# Nanobody mutations against the death domain of unc-5

The target was the death domain of the netrin receptor unc-5 from Drosophila melanogaster.

Target sequence: LICGALDPPRADERDWRLLAKKLNTDRYIAYFATKASPTEQILNLWECRANSSPGSSSNSVSHTIMALLLTLKEMGRQDVLDIIVETI

Starting nanobody, numbered sequentially along its chain: EVQLVESGGGLVQPGGSLRLSCTASGMIDIIAVMGWYRQAPGNQRELAATISFDGRTKYADSVKGRFTISRDKNTVYLQMNSLKPEDTAVYYCHLGVLYTPFSAESYWGQGTQVTVSS

Here is the predicted structure of the unmutated complex.
Amino acid sequence: LICGALDPPRADERDWRLLAKKLNTDRYIAYFATKASPTEQILNLWECRANSSPGSSSNSVSHTIMALLLTLKEMGRQDVLDIIVETI
Amino acid sequence: EVQLVESGGGLVQPGGSLRLSCTASGMIDIIAVMGWYRQAPGNQRELAATISFDGRTKYADSVKGRFTISRDKNTVYLQMNSLKPEDTAVYYCHLGVLYTPFSAESYWGQGTQVTVSS
């Protein structure tokens, strides 16, 4: 869902590349570019970081999801947010 | 685990008002969308109004200007004004939860009857 919306490259770069930058994984962009779904790899790495942090709990997952939703809004990708909301 | 408690339905005359409420209990941290769908006899369930996590709202064209959706934490309200007989339906609370970037869940209330009749 999110992957389908962000994996295609955009001329304005508001795609998985900007997501990687916003989620502090941009050092791995060349690696992500070799994958079938760069967005999936970014989100998996980001979730692993969030879950491995000292003091993490089940509530930290909800803060991670909220951070993702706010990041998509910051990227100007309301279309992705609309897809998420309409699909559930 | 997650429970939706609906209230506020009933019988009202045309032109009247009702306020529906729906409270989600249990896990509440990430509610991507809350809202109300309605189903009249013989029809498919249709969107009436939704409100997103960031406050954006969506209304069916048939209710715009008459219905107002609002949210206070885990409770969603639907203020229904200027009610018409065609608004008669069972109104279902809907809760959309996003558990992971790849996993979401829908929850539905039991439905509350709204009847607009002279």
């Amino acid at each position: 869902l999110i992957c389908g919306a962000l994996d295609p490259p955009r001329a304005d770069e508001r795609d998985w590349r900007l997501l990687a930058k916003k989620l502090n994984t941009d050092r791995y962009i060349a690696y992500f570019a070799t994958k079938a779904s760069p967005t999936e790899q970014i989100l998996n790495l980001w979730e692993c970081r969030a879950n491995s942090s000292p003091g993490s709990s089940s509530n930290s997952v909800s803060h991670t999801i909220m951070a993702l939703l706010l990041t998509l809004k910051e990227m100007g990708r309301q279309d992705v947010l609309d897809i998420i909301v309409e699909t559930i | 685990e997650v429970q939706l408690v609906e209230s506020g339905g009933g019988l009202v005359q045309p032109g009247g008002s009702l306020r529906l409420s729906c409270t989600a209990s249990g896990m509440i941290d990430i509610i991507a969308v809350m809202g109300w769908y309605r189903q009249a006899p013989g029809n498919q369930r249709e969107l009436a109004a939704t409100i997103s996590f960031d406050g954006r709202t969506k209304y069916a064209d048939s209710v715009k200007g008459r219905f107002t959706i609002s949210r206070d934490k885990n409770t969603v309200y639907l203020q229904m004004n200027s009610l018409k007989p065609e608004d008669t339906a069972v109104y279902y609370c809907h809760l959309g939860v996003l558990y992971t970037p790849f996993s979401a869940e829908s929850y539905w209330g039991q439905g509350t009857q709204v009847t607009v009749s002279s």

Nothing was measured experimentally: all structures and binding effects are computational predictions.

## The binder's CDR loops

The first trial, H94F+V97G in CDR3, was predicted to bind worse than the starting design. Neither version could be placed reliably on the target, so contacts offered no explanation. Both mutations were dropped.

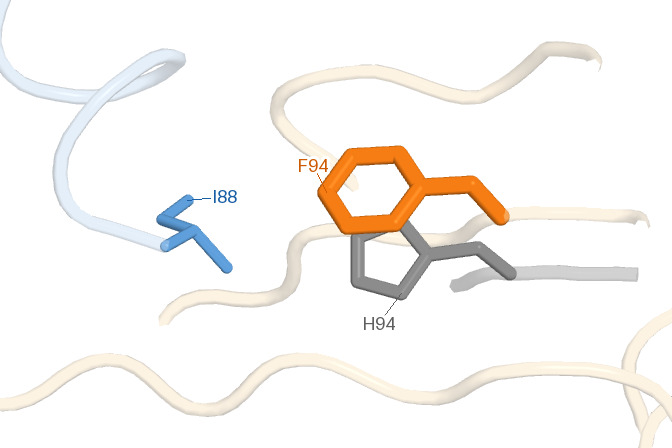
H94F near target I88, with the old side chain in gray, the new one in orange and the target in blue. Throughout, dashed lines are the polar contacts of just the one model drawn; some don't hold up in repeat predictions, and the text doesn't count them.

D29E+V97A left predicted binding about the same. Binder E29, in CDR1, hydrogen-bonded to the backbone of target S62, while A97 in CDR3 only grazed target I88. Despite these modelled contacts, the starting sequence remained the best design so far.

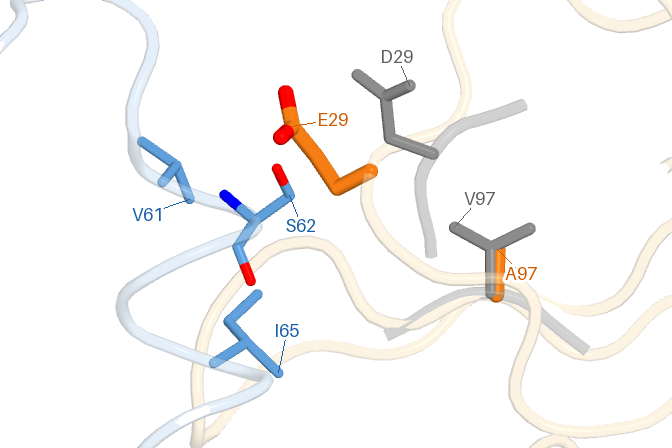
D29E+V97A near target V61, S62 and I65, with the old binder laid onto the new pose.

D54L+T100I, which replaced polar residues in CDR2 and CDR3 with hydrophobic ones, was predicted to bind worse. No dependable pose emerged to show why, and the pair was discarded.

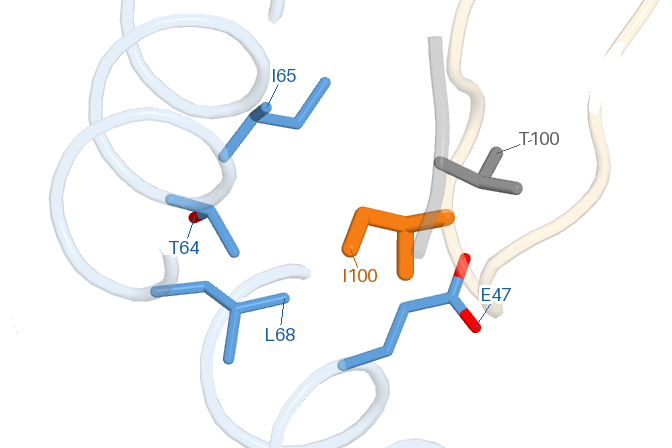
T100I beside target E47, T64, I65 and L68.

## CDR1 positions 29 and 30 and their neighbouring loops

Predicted binding improved with I30F+D54Q, which became the best design so far. Where the starting design had no reliable pose, F30 in CDR1 now packed against target I65, M66 and L69, and Q54 in CDR2 hydrogen-bonded to target Q78. A broad aromatic ring plausibly suited that hydrophobic helical surface, and a neutral amide the polar site nearby, although their contributions could not be separated.

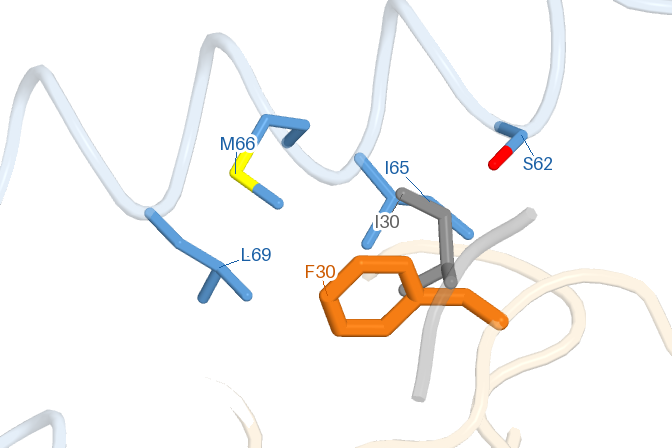
I30F with target S62, I65, M66 and L69.

F30D+F102V was predicted to bind far worse, lost the defined pose and was rejected. Binder F30 had covered target I65, M66 and L69, while F102 in CDR3 had rested on target E40, L43 and N44. Burying a carboxylate against hydrophobic side chains is costly, and valine covers less surface than phenylalanine, so either change could have been responsible.

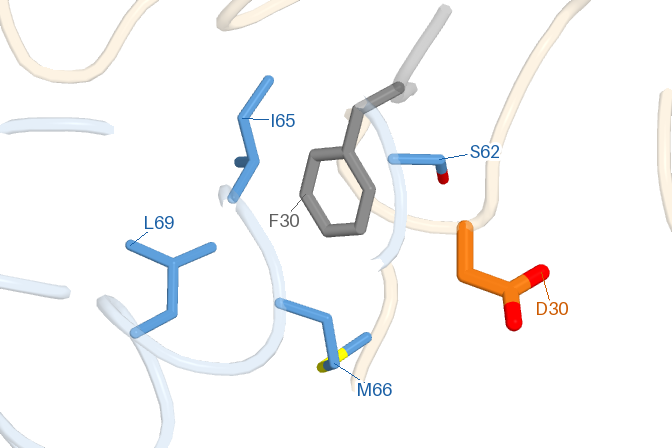
F30D near target S62, I65, M66 and L69, with the variant laid onto the earlier design's pose.

The next trial, F30L+S106W, gave worse predicted binding and an uncertain pose, so binder F30 and S106 stayed. Leucine kept position 30 hydrophobic but may not have matched the ring's coverage of target I65, M66 and L69. Alternatively, tryptophan may have crowded the end of CDR3, where serine had only brushed target I88.

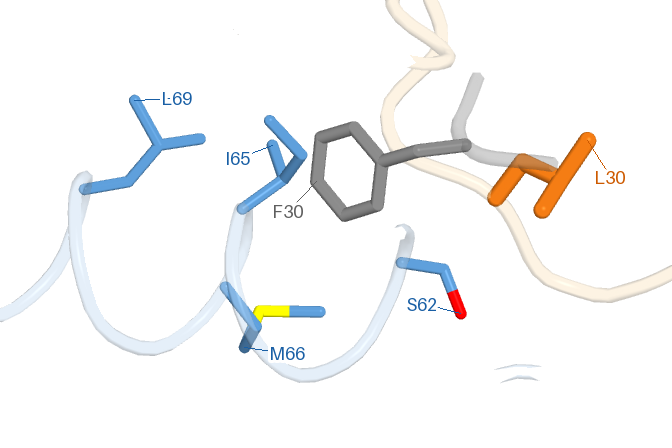
F30L facing target S62, I65, M66 and L69.

With D29V+L98Y, the binder was predicted to bind far worse and could no longer be positioned with confidence. Its D29 had made a backbone hydrogen bond to target S62, and L98 in CDR3 had nestled against target I65, I84 and I88. Tyrosine may have been too bulky or rigid there, or branched valine may have disturbed CDR1. Neither was kept.

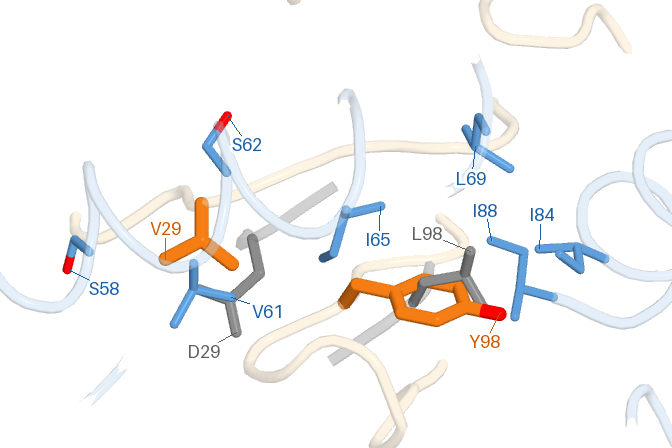
D29V+L98Y among target V61, S62, I65, I84 and I88.

## The target surface around L69 and V85

F53V+P101V worsened predicted binding, left no trustworthy pose and was set aside. F53 in CDR2 had packed against target L69 and V85, and P101 in CDR3 against target L68. Valine would have a shorter reach than the aromatic ring, and it would lack proline's restraint on the loop backbone.

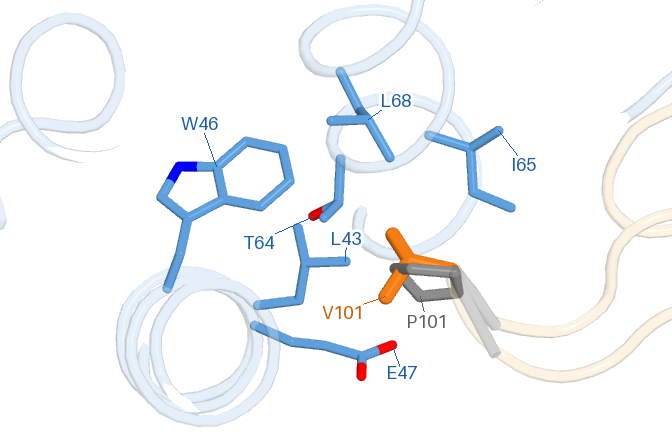
P101V near target L43, W46, E47, I65 and L68.

The CDR1 pair D29E+A32V was predicted to bind better and became the best design so far. Binder E29 kept the backbone hydrogen bond to target S62, added one to that residue's backbone, and packed against target V61 and S62. Binder V32 pressed against target V85 and I88, which alanine had scarcely reached. Both longer side chains appeared to fill available space, but D29E had brought no gain in its earlier pairing and could not be credited alone.

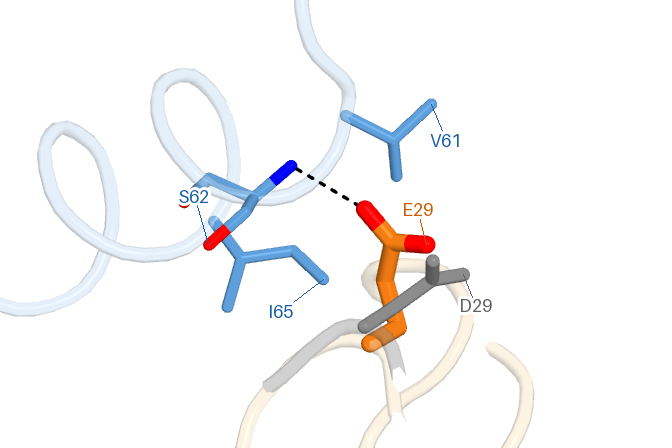
D29E alongside target V61, S62 and I65.

Binding was predicted to be far worse for V33T+F53S, which was dropped. In CDR1, T33 retained valine's contact with target V85 and also reached I88. Binder S53, however, only skimmed target L69, whereas F53 had covered L69, L81 and V85. Elsewhere, binder V32 and S52 lost target V85, and binder L98 lost target I88. New contacts, including binder Q54 against target L81 and a salt bridge from binder K58 to target E86, apparently could not offset the lost hydrophobic packing.

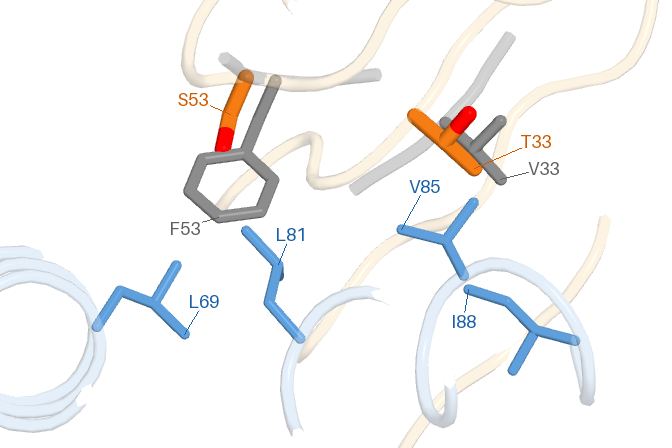
V33T+F53S with target L69, L81, V85 and I88.

## CDR2 and CDR3

R56H+T100N made little difference to predicted binding and was not adopted. R56 in CDR2 had leaned on target Q78 and formed a salt bridge with target D82, whereas histidine made only marginal contact with Q78. In CDR3, T100 had grazed target I65, and N100 grazed both E47 and I65. The salt bridge thus seemed dispensable, perhaps because water competes for exposed charges.

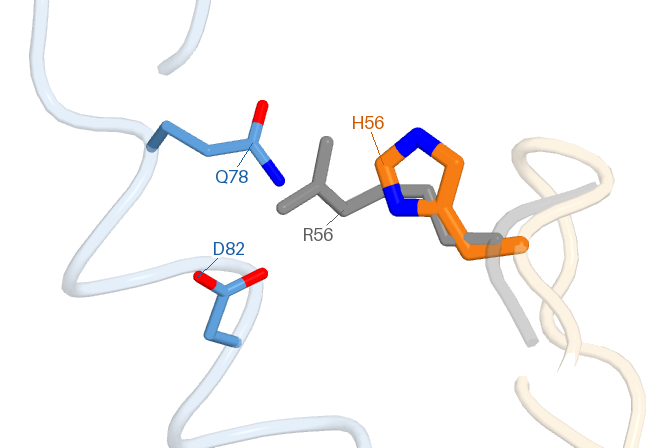
R56H next to target Q78 and D82.

F53W+R56H+L98M was also predicted to bind about as well as the best design so far, which stayed in place. Binder W53 kept target L69 and L81 but traded V85 for M66 and L70. H56 again gave up the salt bridge, and binder M98 held target I65 while losing I88. The larger ring seemed to redistribute the packing without improving it.

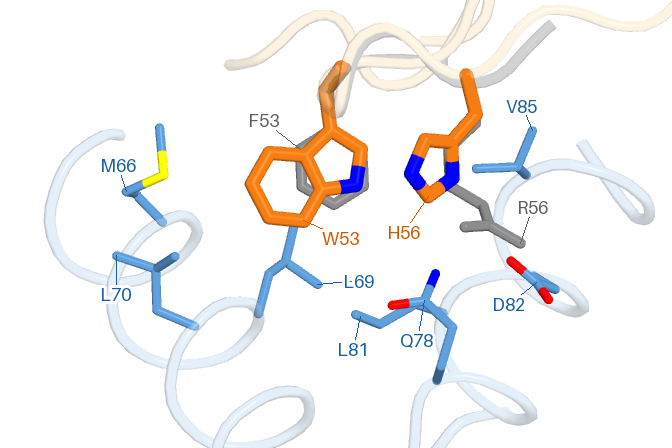
F53W+R56H with target M66, L69, L70, Q78, L81, D82 and V85.

Far worse binding was predicted for F53L+G96N, which had no reliable pose and was discarded. Leucine may have been a poor substitute for the ring on target L69, L81 and V85, consistent with the valine and serine trials. Yet G96 in CDR3, which lightly touched target I88, may also have supplied room or backbone freedom that asparagine could not.

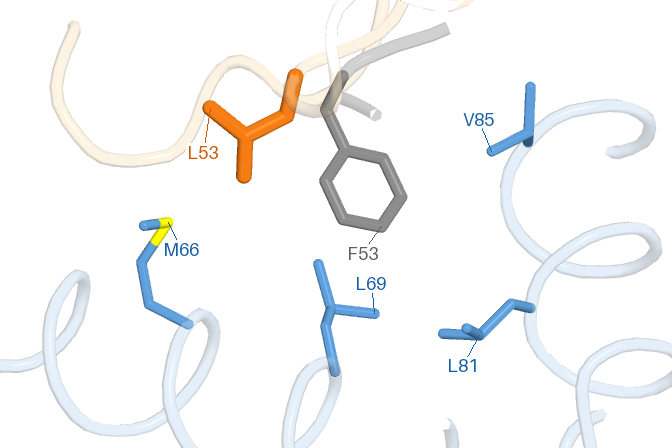
F53L facing target M66, L69, L81 and V85.

G96T+F102L, both in CDR3, was likewise predicted to bind far worse, lost the pose and was rejected. Binder F102 had spanned target C3, E40, L43 and N44, while G96 lay at the edge of target I88. Each position had now appeared twice in strongly unfavorable pairs, suggesting a need for the ring, the glycine or both.

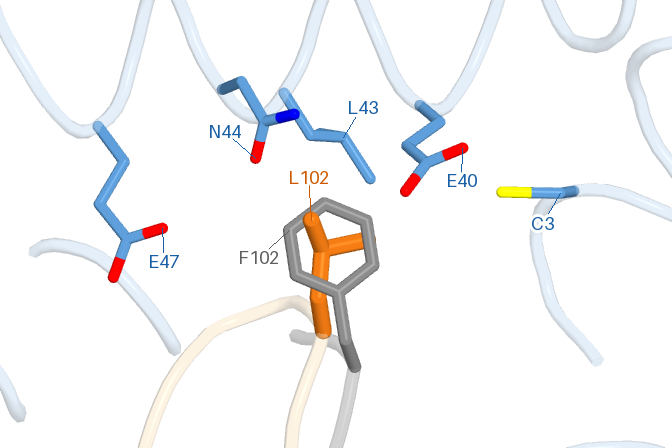
F102L near target C3, E40, L43, N44 and E47.

F53W+L98M left predicted binding essentially unchanged and was not carried forward. As before, binder W53 lay against target M66, L69, L70 and L81 in place of L69, L81 and V85, and M98 kept target I65 but not I88. Since this pair fared similarly with or without R56H, the arginine's salt bridge appeared to contribute little.

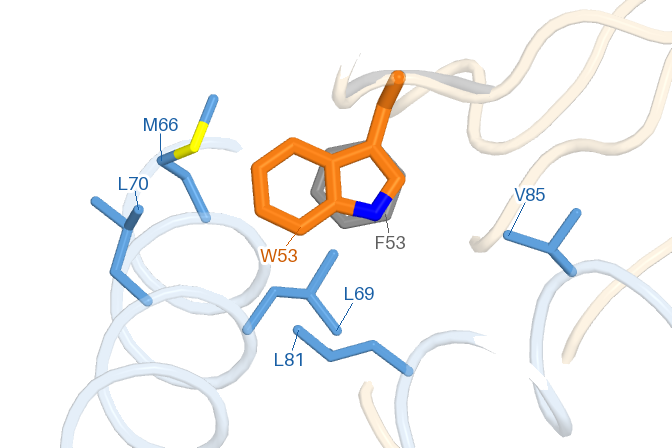
F53W with target M66, L69, L70, L81 and V85.

## The target surface around I84 and I88

V32L+L98M+A104T was predicted to bind better and became the best design so far. In CDR1, L32 packed against target I84, where valine had met V85 and I88. In CDR3, M98 again retained only target I65, and T104 rested on target I88 as alanine had. The side chains may have fitted together more snugly, but the contacts did not clearly explain the gain, and no mutation was tested alone.

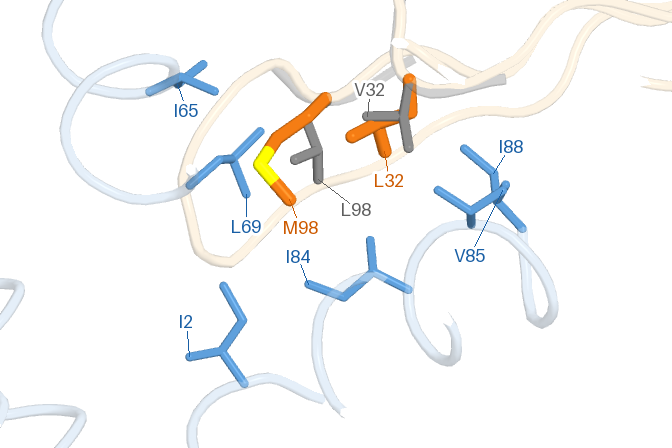
V32L+L98M among target I2, I65, L69, I84, V85 and I88.

## The whole interface

The best design overall carried D29E+I30F+A32L+D54Q+L98M+A104T. It was predicted to bind far better than the starting nanobody, with moderate confidence in the modelled interface.

Final sequence: EVQLVESGGGLVQPGGSLRLSCTASGMIEFILVMGWYRQAPGNQRELAATISFQGRTKYADSVKGRFTISRDKNTVYLQMNSLKPEDTAVYYCHLGVMYTPFSTESYWGQGTQVTVSS

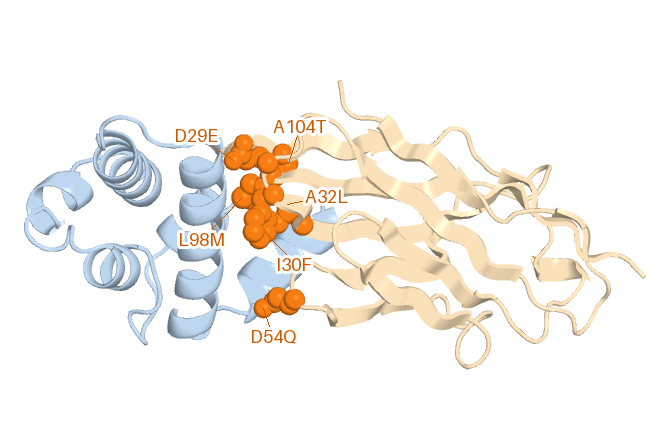
The final complex, with the target in pale blue, the binder in pale orange and side chains that differ from the start as orange spheres.

The predictions favored a binder that covered the target's hydrophobic helical surface with aromatic rings: F30 on target I65, M66 and L69, F53 on target L69, L81 and V85, and F102 on target C3, E40, L43 and N44. Tryptophan was tolerated at binder position 53.

Around those rings, they favored medium-sized, largely nonpolar side chains: binder L32 on target I84, V33 on V85, M98 or L98 on I65, P101 on E47 and L68, and T104 on I88. Polar groups suited the margins, with binder E29 at target S62 and Q54 at target Q78. The salt bridge from binder R56 to target D82 looked optional.

The predictions argued against smaller, nonaromatic residues at binder positions 30, 53 and 102, against replacing binder G96 or P101, and against tyrosine at 98. Each warning came from mutations made in pairs, so the evidence was strongest where several pairings agreed, as at position 53.